Editing a minibinder against a Muribaculaceae BACON domain-containing protein

Target, possibly one domain of the full protein: MRIPKILFIGWLMTVLLTACKDDEKEYVDRFYHYTFENEDITVDGKEQTVNLTITAENKSDSWKSAWWVCKFEITDGSGNTVEVKKPAKDMTGEWYTMSSNDNNIKIELKPNDTGHTRSLKITIGEYGYEEDTIVVTQTSQQ

Starting minibinder, 77 residues: SLSPKEIKFIRAREAKRRTFELFDTMSKKGIDDEKIDDRLFELLDELIEIMKSPGEKEEELKEIEKAVEELEKIVNQ

A model of the two together, with the target as the first chain:
């Protein structure tokens, strides 16, 4: 039997309002709280590799591998932006290949001969909570 | 020693990690099943709510852990 998320949350709010709120803050503080160590990155249009590093405030357990790709947006050389439906830690696109090893991300970029700047906007986190976003931008060789 | 709430938090986080692994396994095996995808997202949503407030959610967590185990059997076959 499934309990709808809205009905379940509503019931809990009615019965455990004050105590649940205090308890919730304590447990939210125990989430990993992932961030990128990197700032937004802009590189030239040459074929190259960009390395990203994920860190966490709470480095317990398997924090290095418990992160998830929450959103992945591709802006191509024409300026069109597409959101990947099922983002993953390892993905290959027309002009990029993303792979990961624990908390390290490697992005291999093909040469950009389109005449336009293009980018990858990557959001990571602990699904449904505490996300961080980085933009990797590649200018054109033209 | 961990309290019952702390144990439930840890169990829910582990079930959440296992659920993410199922997405990766499905991708590697070429399994594309919208009903399984929808179920996995539903479980993730429930697990994050349990992680935020693990008290008095033992029965819900047990049902989720069983659902994850069943999906693992289907996907890893």
């Amino acid at each position: 039997m499934r309990i709808p998320k809205i009905l379940f949350i509503g019931w809990l709010m009615t019965v455990l309002l004050t105590a649940c709120k205090d308890d919730e803050k304590e447990y939210v503080d125990r989430f990993y709280h992932y961030t990128f160590e990197n700032e937004d990155i802009t590189v030239d249009g040459k074929e190259q590799t960009v390395n990203l590093t994920i860190t966490a405030e709470n480095k317990s357990d398997s924090w290095k591998s418990a992160w998830w790709v929450c959103k992945f947006e591709i802006t191509d050389g024409s300026g069109n932006t597409v959101e990947v439906k099922k983002p993953a830690k390892d993905m290959t696109g027309e002009w990029y290949t993303m792979s990961s090893n624990d908390n390290n991300i490697k992005i291999e970029l093909k040469p950009n001969d389109t005449g336009h700047t293009r980018s990858l906007k990557i959001t990571i986190g602990e699904y449904g909570y505490e996300e961080d976003t980085i933009v990797v931008t590649q200018t054109s060789q033209q | 020693s961990l309290s019952p709430k702390e144990i439930k938090f840890i169990r829910a986080r582990e079930a959440k990690r296992r659920t993410f692994e199922l997405f990766d396994t499905m991708s590697k095996k070429g399994i594309d099943d919208e009903k399984i995808d929808d179920r996995l997202f539903e479980l993730l949503d429930e697990l994050i709510e349990i992680m935020k407030s693990p008290g008095e959610k033992e029965e819900e967590l047990k049902e989720i852990e069983k659902a994850v185990e069943e999906l693992e059997k289907i996907v890893n076959q």

The site on the target combines aromatic residues (Y27, F31, Y32, W68, Y127 and Y129) with charged ones, including D23, E24, R30, K86, K89 and E126. The binder meets it mainly through helices 1 and 2. All structures and binding effects here are computed judgments of a modelled interface, not measurements. Each variant is made from and compared with the working design, the best so far.

What do K16R in helix 1 and P54L in a loop do to the starting design?

Prediction: Predicted affinity decreases sharply. Binder K16 forms a salt bridge with target E126, and binder P54 rests on target Y27. Although arginine keeps the charge, the variant has no reliable pose, and neither edit can be singled out.

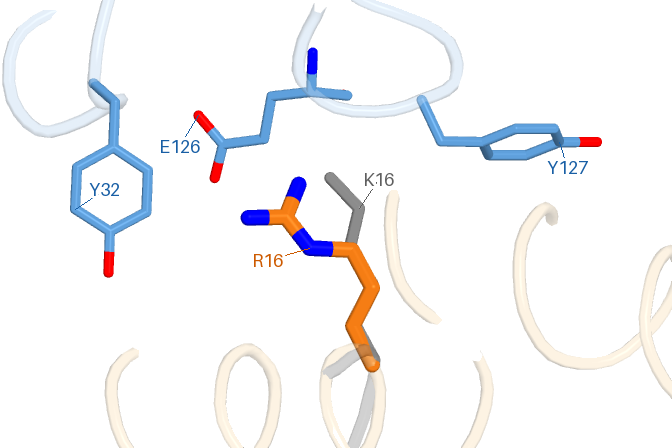
K16R overlaid on the earlier pose, with the old side chain gray, the new one orange and target Y32, E126 and Y127 blue. Dashes in these pictures mark polar contacts in a single prediction; the description keeps to bonds found in a majority of the models.

How does K16I fare with L44I and D45A in helix 2?

Prediction: The set is predicted to greatly diminish binding. It removes the groups that form a salt bridge with target E126 and a hydrogen bond with target Y127, and reshapes the leucine touching that tyrosine. No clear binding mode emerges.

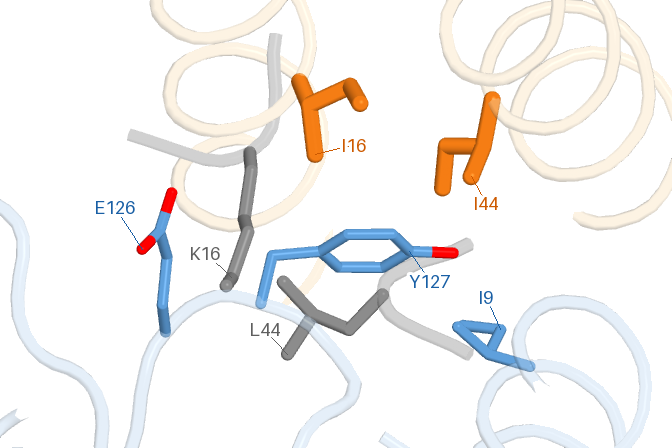
K16I and L44I, shown with target E126 and Y127.

What follows from E6R, F9L and R13H in helix 1?

Prediction: They are expected to reduce affinity severely. The original residues cover target Y27, R30, F31 and Y32, with salt bridges to target R30 and D61. Reversing one charge and largely removing another may help explain why the variant finds no dependable placement.

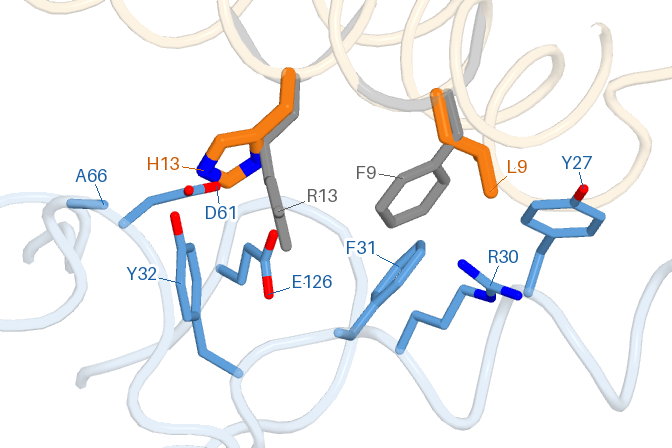
R13H and F9L overlaid on the earlier pose, with target Y27, R30, F31, Y32 and D61.

What is the effect of the loop edit E56M?

Prediction: It is predicted to be highly damaging. Binder E56 has no steady target partner, so the contacts do not explain why the pose becomes uncertain.

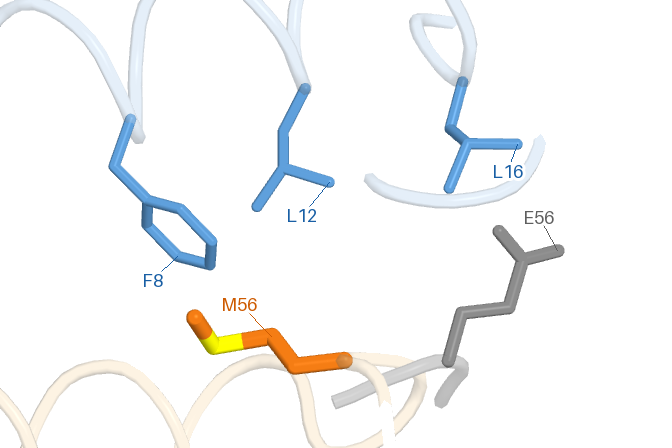
E56M overlaid on the earlier pose, with target F8, L12 and L16.

How does the binder respond to D37N, L44V and D45V in helix 2?

Prediction: The combination is predicted to diminish binding markedly. Asparagine cannot keep the salt bridge to target K86, while the valines shorten one side chain against target Y127 and remove the other's hydrogen-bonding group. Any of these could contribute to the unreliable pose.

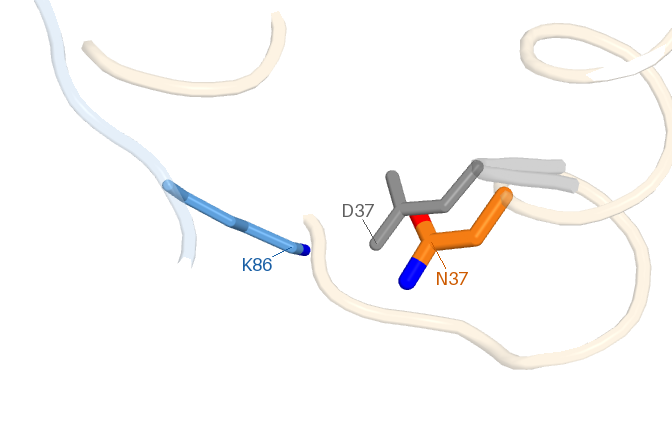
D37N overlaid on the earlier pose, with target K86.

What does the loop edit K57Q do?

Prediction: Predicted affinity decreases steeply. Like its neighbor E56, binder K57 lacks a lasting target contact, leaving the loss of a defined pose unexplained.

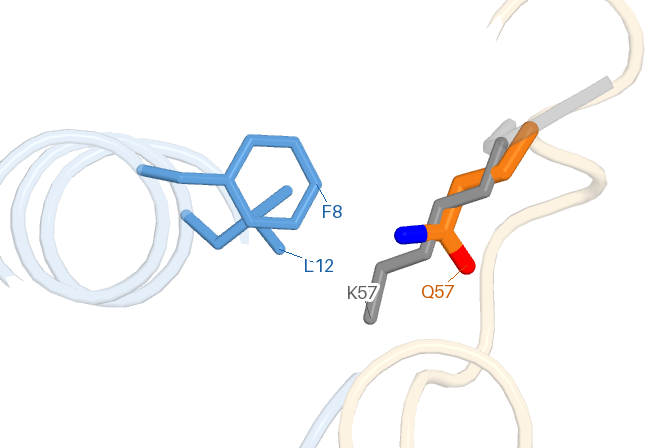
K57Q overlaid on the earlier pose, with target F8 and L12.

What happens when F9Y is paired with E42Q in helix 2?

Prediction: The pair is expected to reduce affinity greatly. Binder F9 lies against target Y27, R30 and F31, whereas binder E42 has no regular partner. An added hydroxyl may suit that aromatic patch poorly, but the variant's placement is too uncertain to tell.

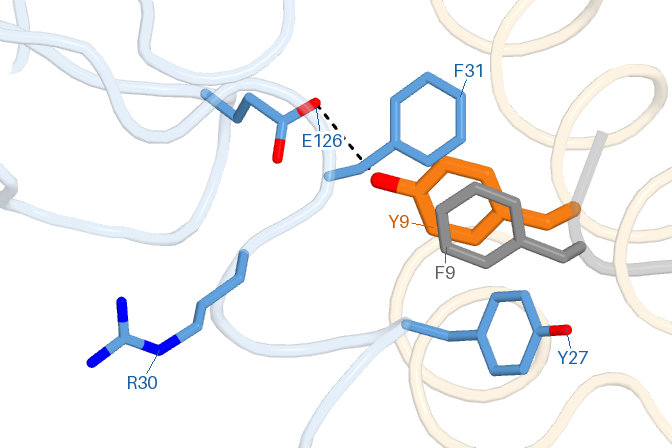
F9Y, shown with target Y27, R30, F31 and E126.

How does P54E fare with E60A in helix 3?

Prediction: Together they are predicted to be very damaging. The proline touching target Y27 becomes a flexible, negative residue near an acidic stretch of the target, which might be unfavorable. Binder E60 makes no consistent contact, and the variant has no trustworthy pose.

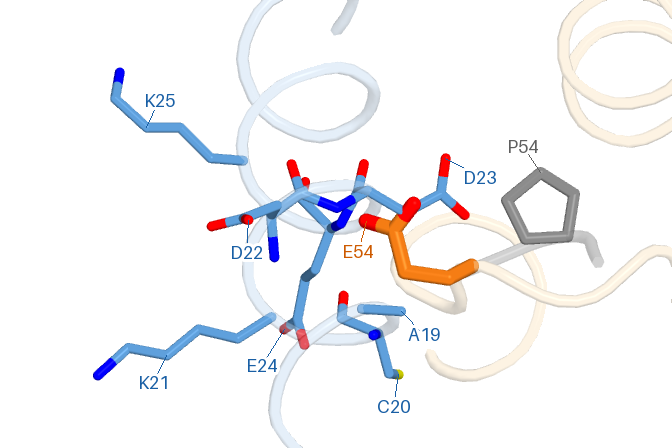
P54E overlaid on the earlier pose, with target residues including D22, D23 and E24.

What comes of F20Y and S27A in helix 1 with I48A in helix 2?

Prediction: Predicted affinity decreases by a wide margin. Binder F20 sits against target W68 and Y127, binder I48 covers target F31, and binder S27 has no steady partner. The new hydroxyl or the bulk lost at position 48 could be why no convincing complex forms.

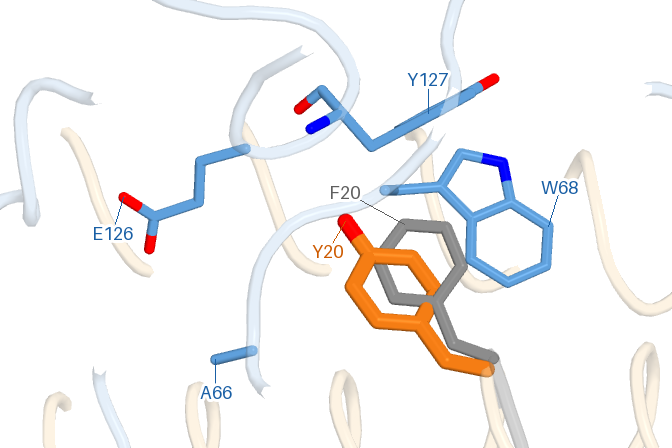
F20Y overlaid on the earlier pose, with target A66, W68, E126 and Y127.

What does F20T do on its own?

Prediction: It is predicted to boost binding, and the variant becomes the working design. Threonine keeps contact with target W68 but gives up Y127, and the pose shifts. Binder K5 gains a salt bridge to target E26, and binder R17 and D24 reach target S62 and K89, respectively. Meanwhile, binder E6 leaves target R30, and binder F9 leaves target F31. The smaller side chain may let helix 1 settle more favorably.

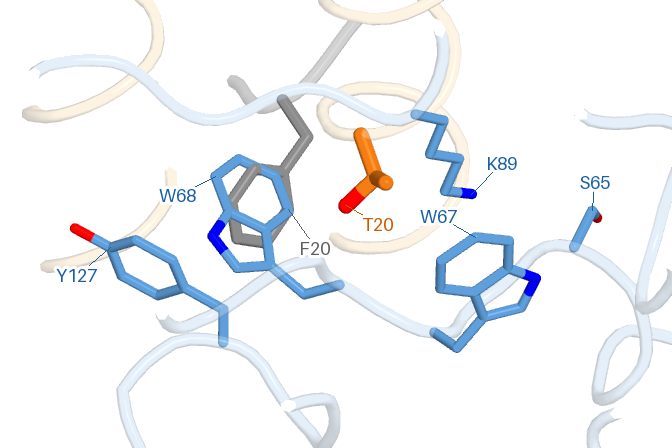
F20T, shown with target S65, W67, W68, K89 and Y127.

What is the result of K16M with T20H?

Prediction: These edits are expected to reduce affinity sharply. Binder M16 trades the salt bridge with target E126 for packing against Y127, and binder H20 touches target K89 as well as W68. The binder moves, losing its contact with target S62 and its salt bridges to K89 and E24. Returning a ring to position 20 may be responsible, though that edit is not isolated.

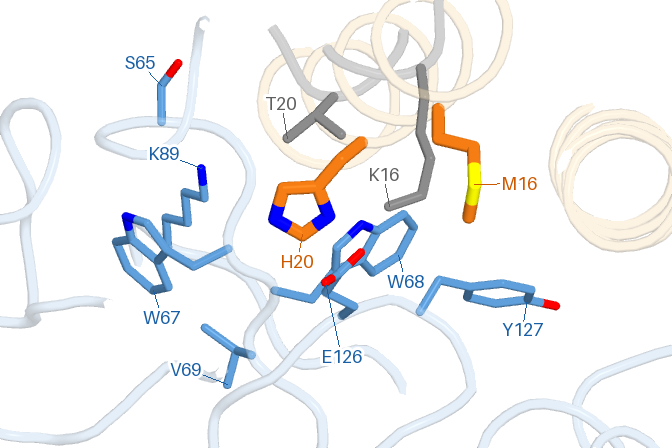
T20H and K16M, shown with target W68, K89, E126 and Y127.

How does K52E in helix 2 affect the interface?

Prediction: It is predicted to diminish binding. Binder K52 pairs with target E24 and touches Y27, while glutamate instead hydrogen-bonds to target Y129. The shifted pose adds packing around target R30 and F31 but loses salt bridges to E26 and K86. A positive charge probably suits this acidic neighborhood better.

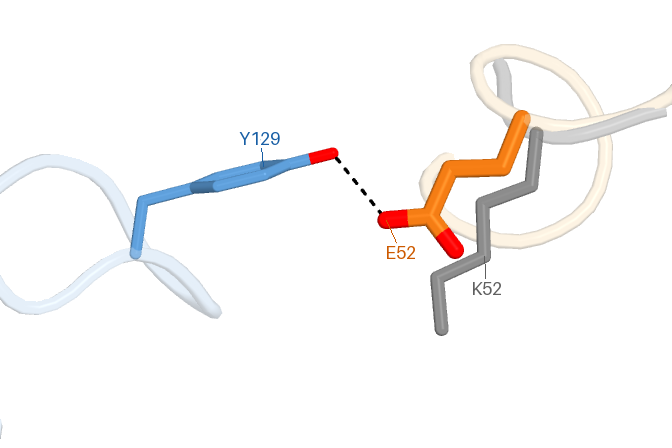
K52E with the earlier binder overlaid on the new pose, shown with target Y129.

What do K16M and I48L do alongside V68I in helix 3?

Prediction: Predicted affinity increases, and all three edits enter the working design. Binder M16 again exchanges target E126 for Y127, and position 48 moves from target Y27 and Y127 to F31 and Y129. Binder position 68 has no steady contact before or after. Salt bridges form to target D23 and R30, while those to E26 and K89 are lost, as is the S62 contact. A better hydrophobic fit among the aromatic rings is plausible, and the result suggests that K16M alone does not account for its poor showing with T20H.

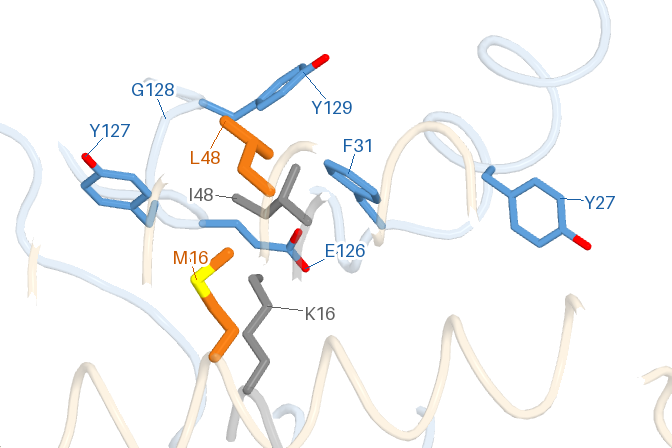
I48L and K16M, shown with target Y27, F31, E126, Y127 and Y129.

What follows from F9Y with T20S?

Prediction: The pair is predicted to be strongly damaging. Binder Y9 keeps target Y27 and hydrogen-bonds to the backbone of D29, but no longer lies against R30 or F31. Binder E6 also loses its salt bridge to target R30. Serine still touches target W68, so the contacts point more toward F9Y, although that edit is not tested alone.

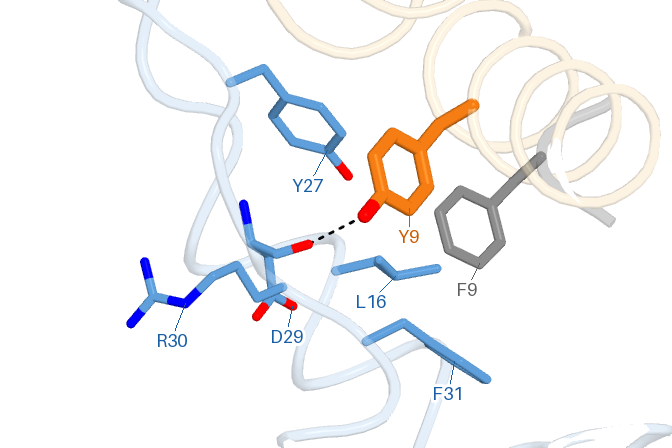
F9Y, shown with target Y27, D29, R30 and F31.

How do F23R and S27D in helix 1 fare?

Prediction: They are expected to enhance affinity, and both are carried forward. Arginine lies against target W68 as phenylalanine does, and its charge could interact favorably with the ring. Binder D27 rests on target A88, which serine only grazes. Binder T20 gains a hydrogen bond to target W68, binder D24 regains its salt bridge to target K89, and binder R17 returns to target S62. The benefit cannot be assigned to either edit alone.

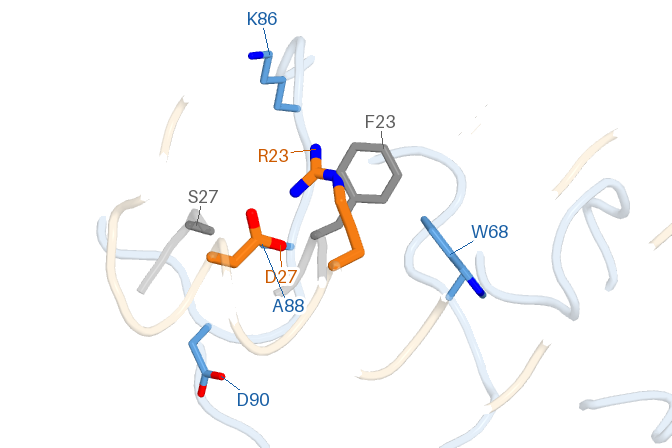
F23R and S27D, shown with target W68, K86, A88 and D90.

What happens with R23K and P54E?

Prediction: Predicted affinity decreases greatly. Lysine still touches target W68, but glutamate loses the proline's contact with target Y27, and binder E6 and F9 both part from target R30. Both variants containing P54E fare badly, which suggests a role for the proline without clearing R23K.

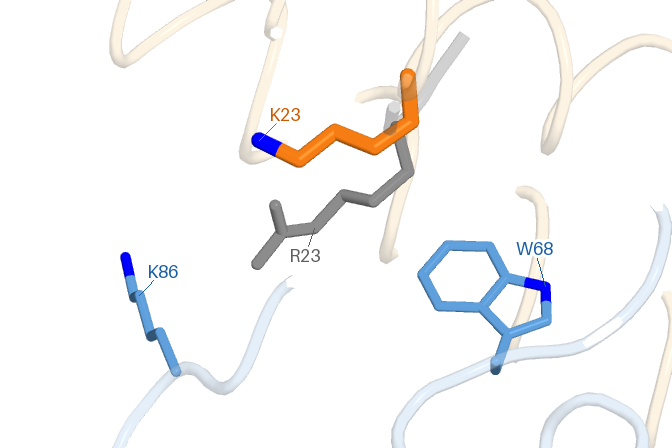
R23K, shown with target W68 and K86.

What is the effect of D24L in helix 1?

Prediction: This edit is predicted to diminish binding severely. Binder D24 lies against target K89 and forms a salt bridge with it. Leucine cannot supply that charge, a likely reason why the variant has no well-defined pose.

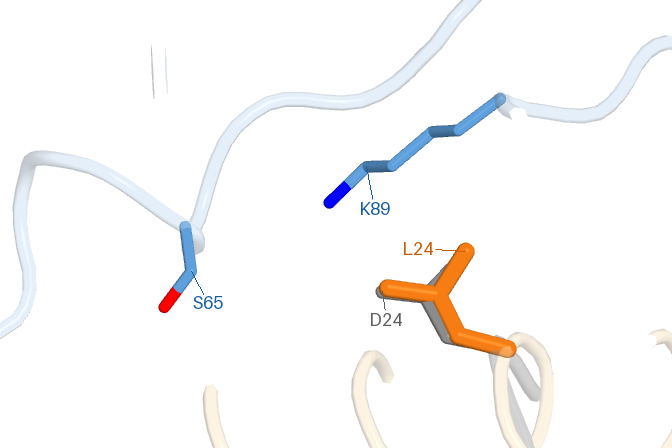
D24L overlaid on the earlier pose, with target S65 and K89.

The best design overall carries K16M, F20T, F23R, S27D, I48L and V68I. It is predicted to bind far better than the starting design, and its interface is modelled with confidence.

Final minibinder: SLSPKEIKFIRAREAMRRTTELRDTMDKKGIDDEKIDDRLFELLDELLEIMKSPGEKEEELKEIEKAIEELEKIVNQ

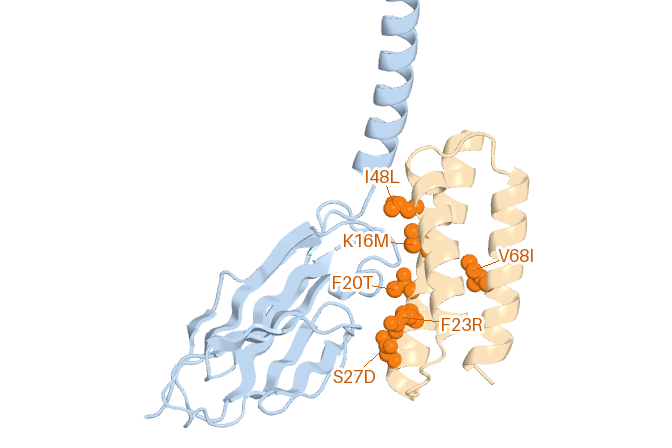
The whole final complex, with the target pale blue, the binder pale orange and side chains that differ from the start as orange spheres.

For this target, the predictions favor hydrophobic side chains over its aromatic residues, with complementary charges around them. Binder F9, L48 and M51 cover target F31, binder F9 and P54 meet target Y27, and binder M16, F41 and L44 surround target Y127, to which binder D45 adds a hydrogen bond. Beside target W68, threonine is favored over phenylalanine at binder position 20, and arginine at 23 is favored together with aspartate at 27.

Among the charges, the clearest support is for an acid at binder position 24 facing target K89 and a base at position 52 facing target E24. The final model also pairs binder K5 with target D23, binder E6 with target R30, and binder D32 and D37 with target K86. The predictions argue against removing the charge at binder position 24 or reversing it at 52 and, from combined edits only, against tyrosine at 9 or replacing P54. They also favor keeping binder E56 and K57, even though neither has a steady target contact.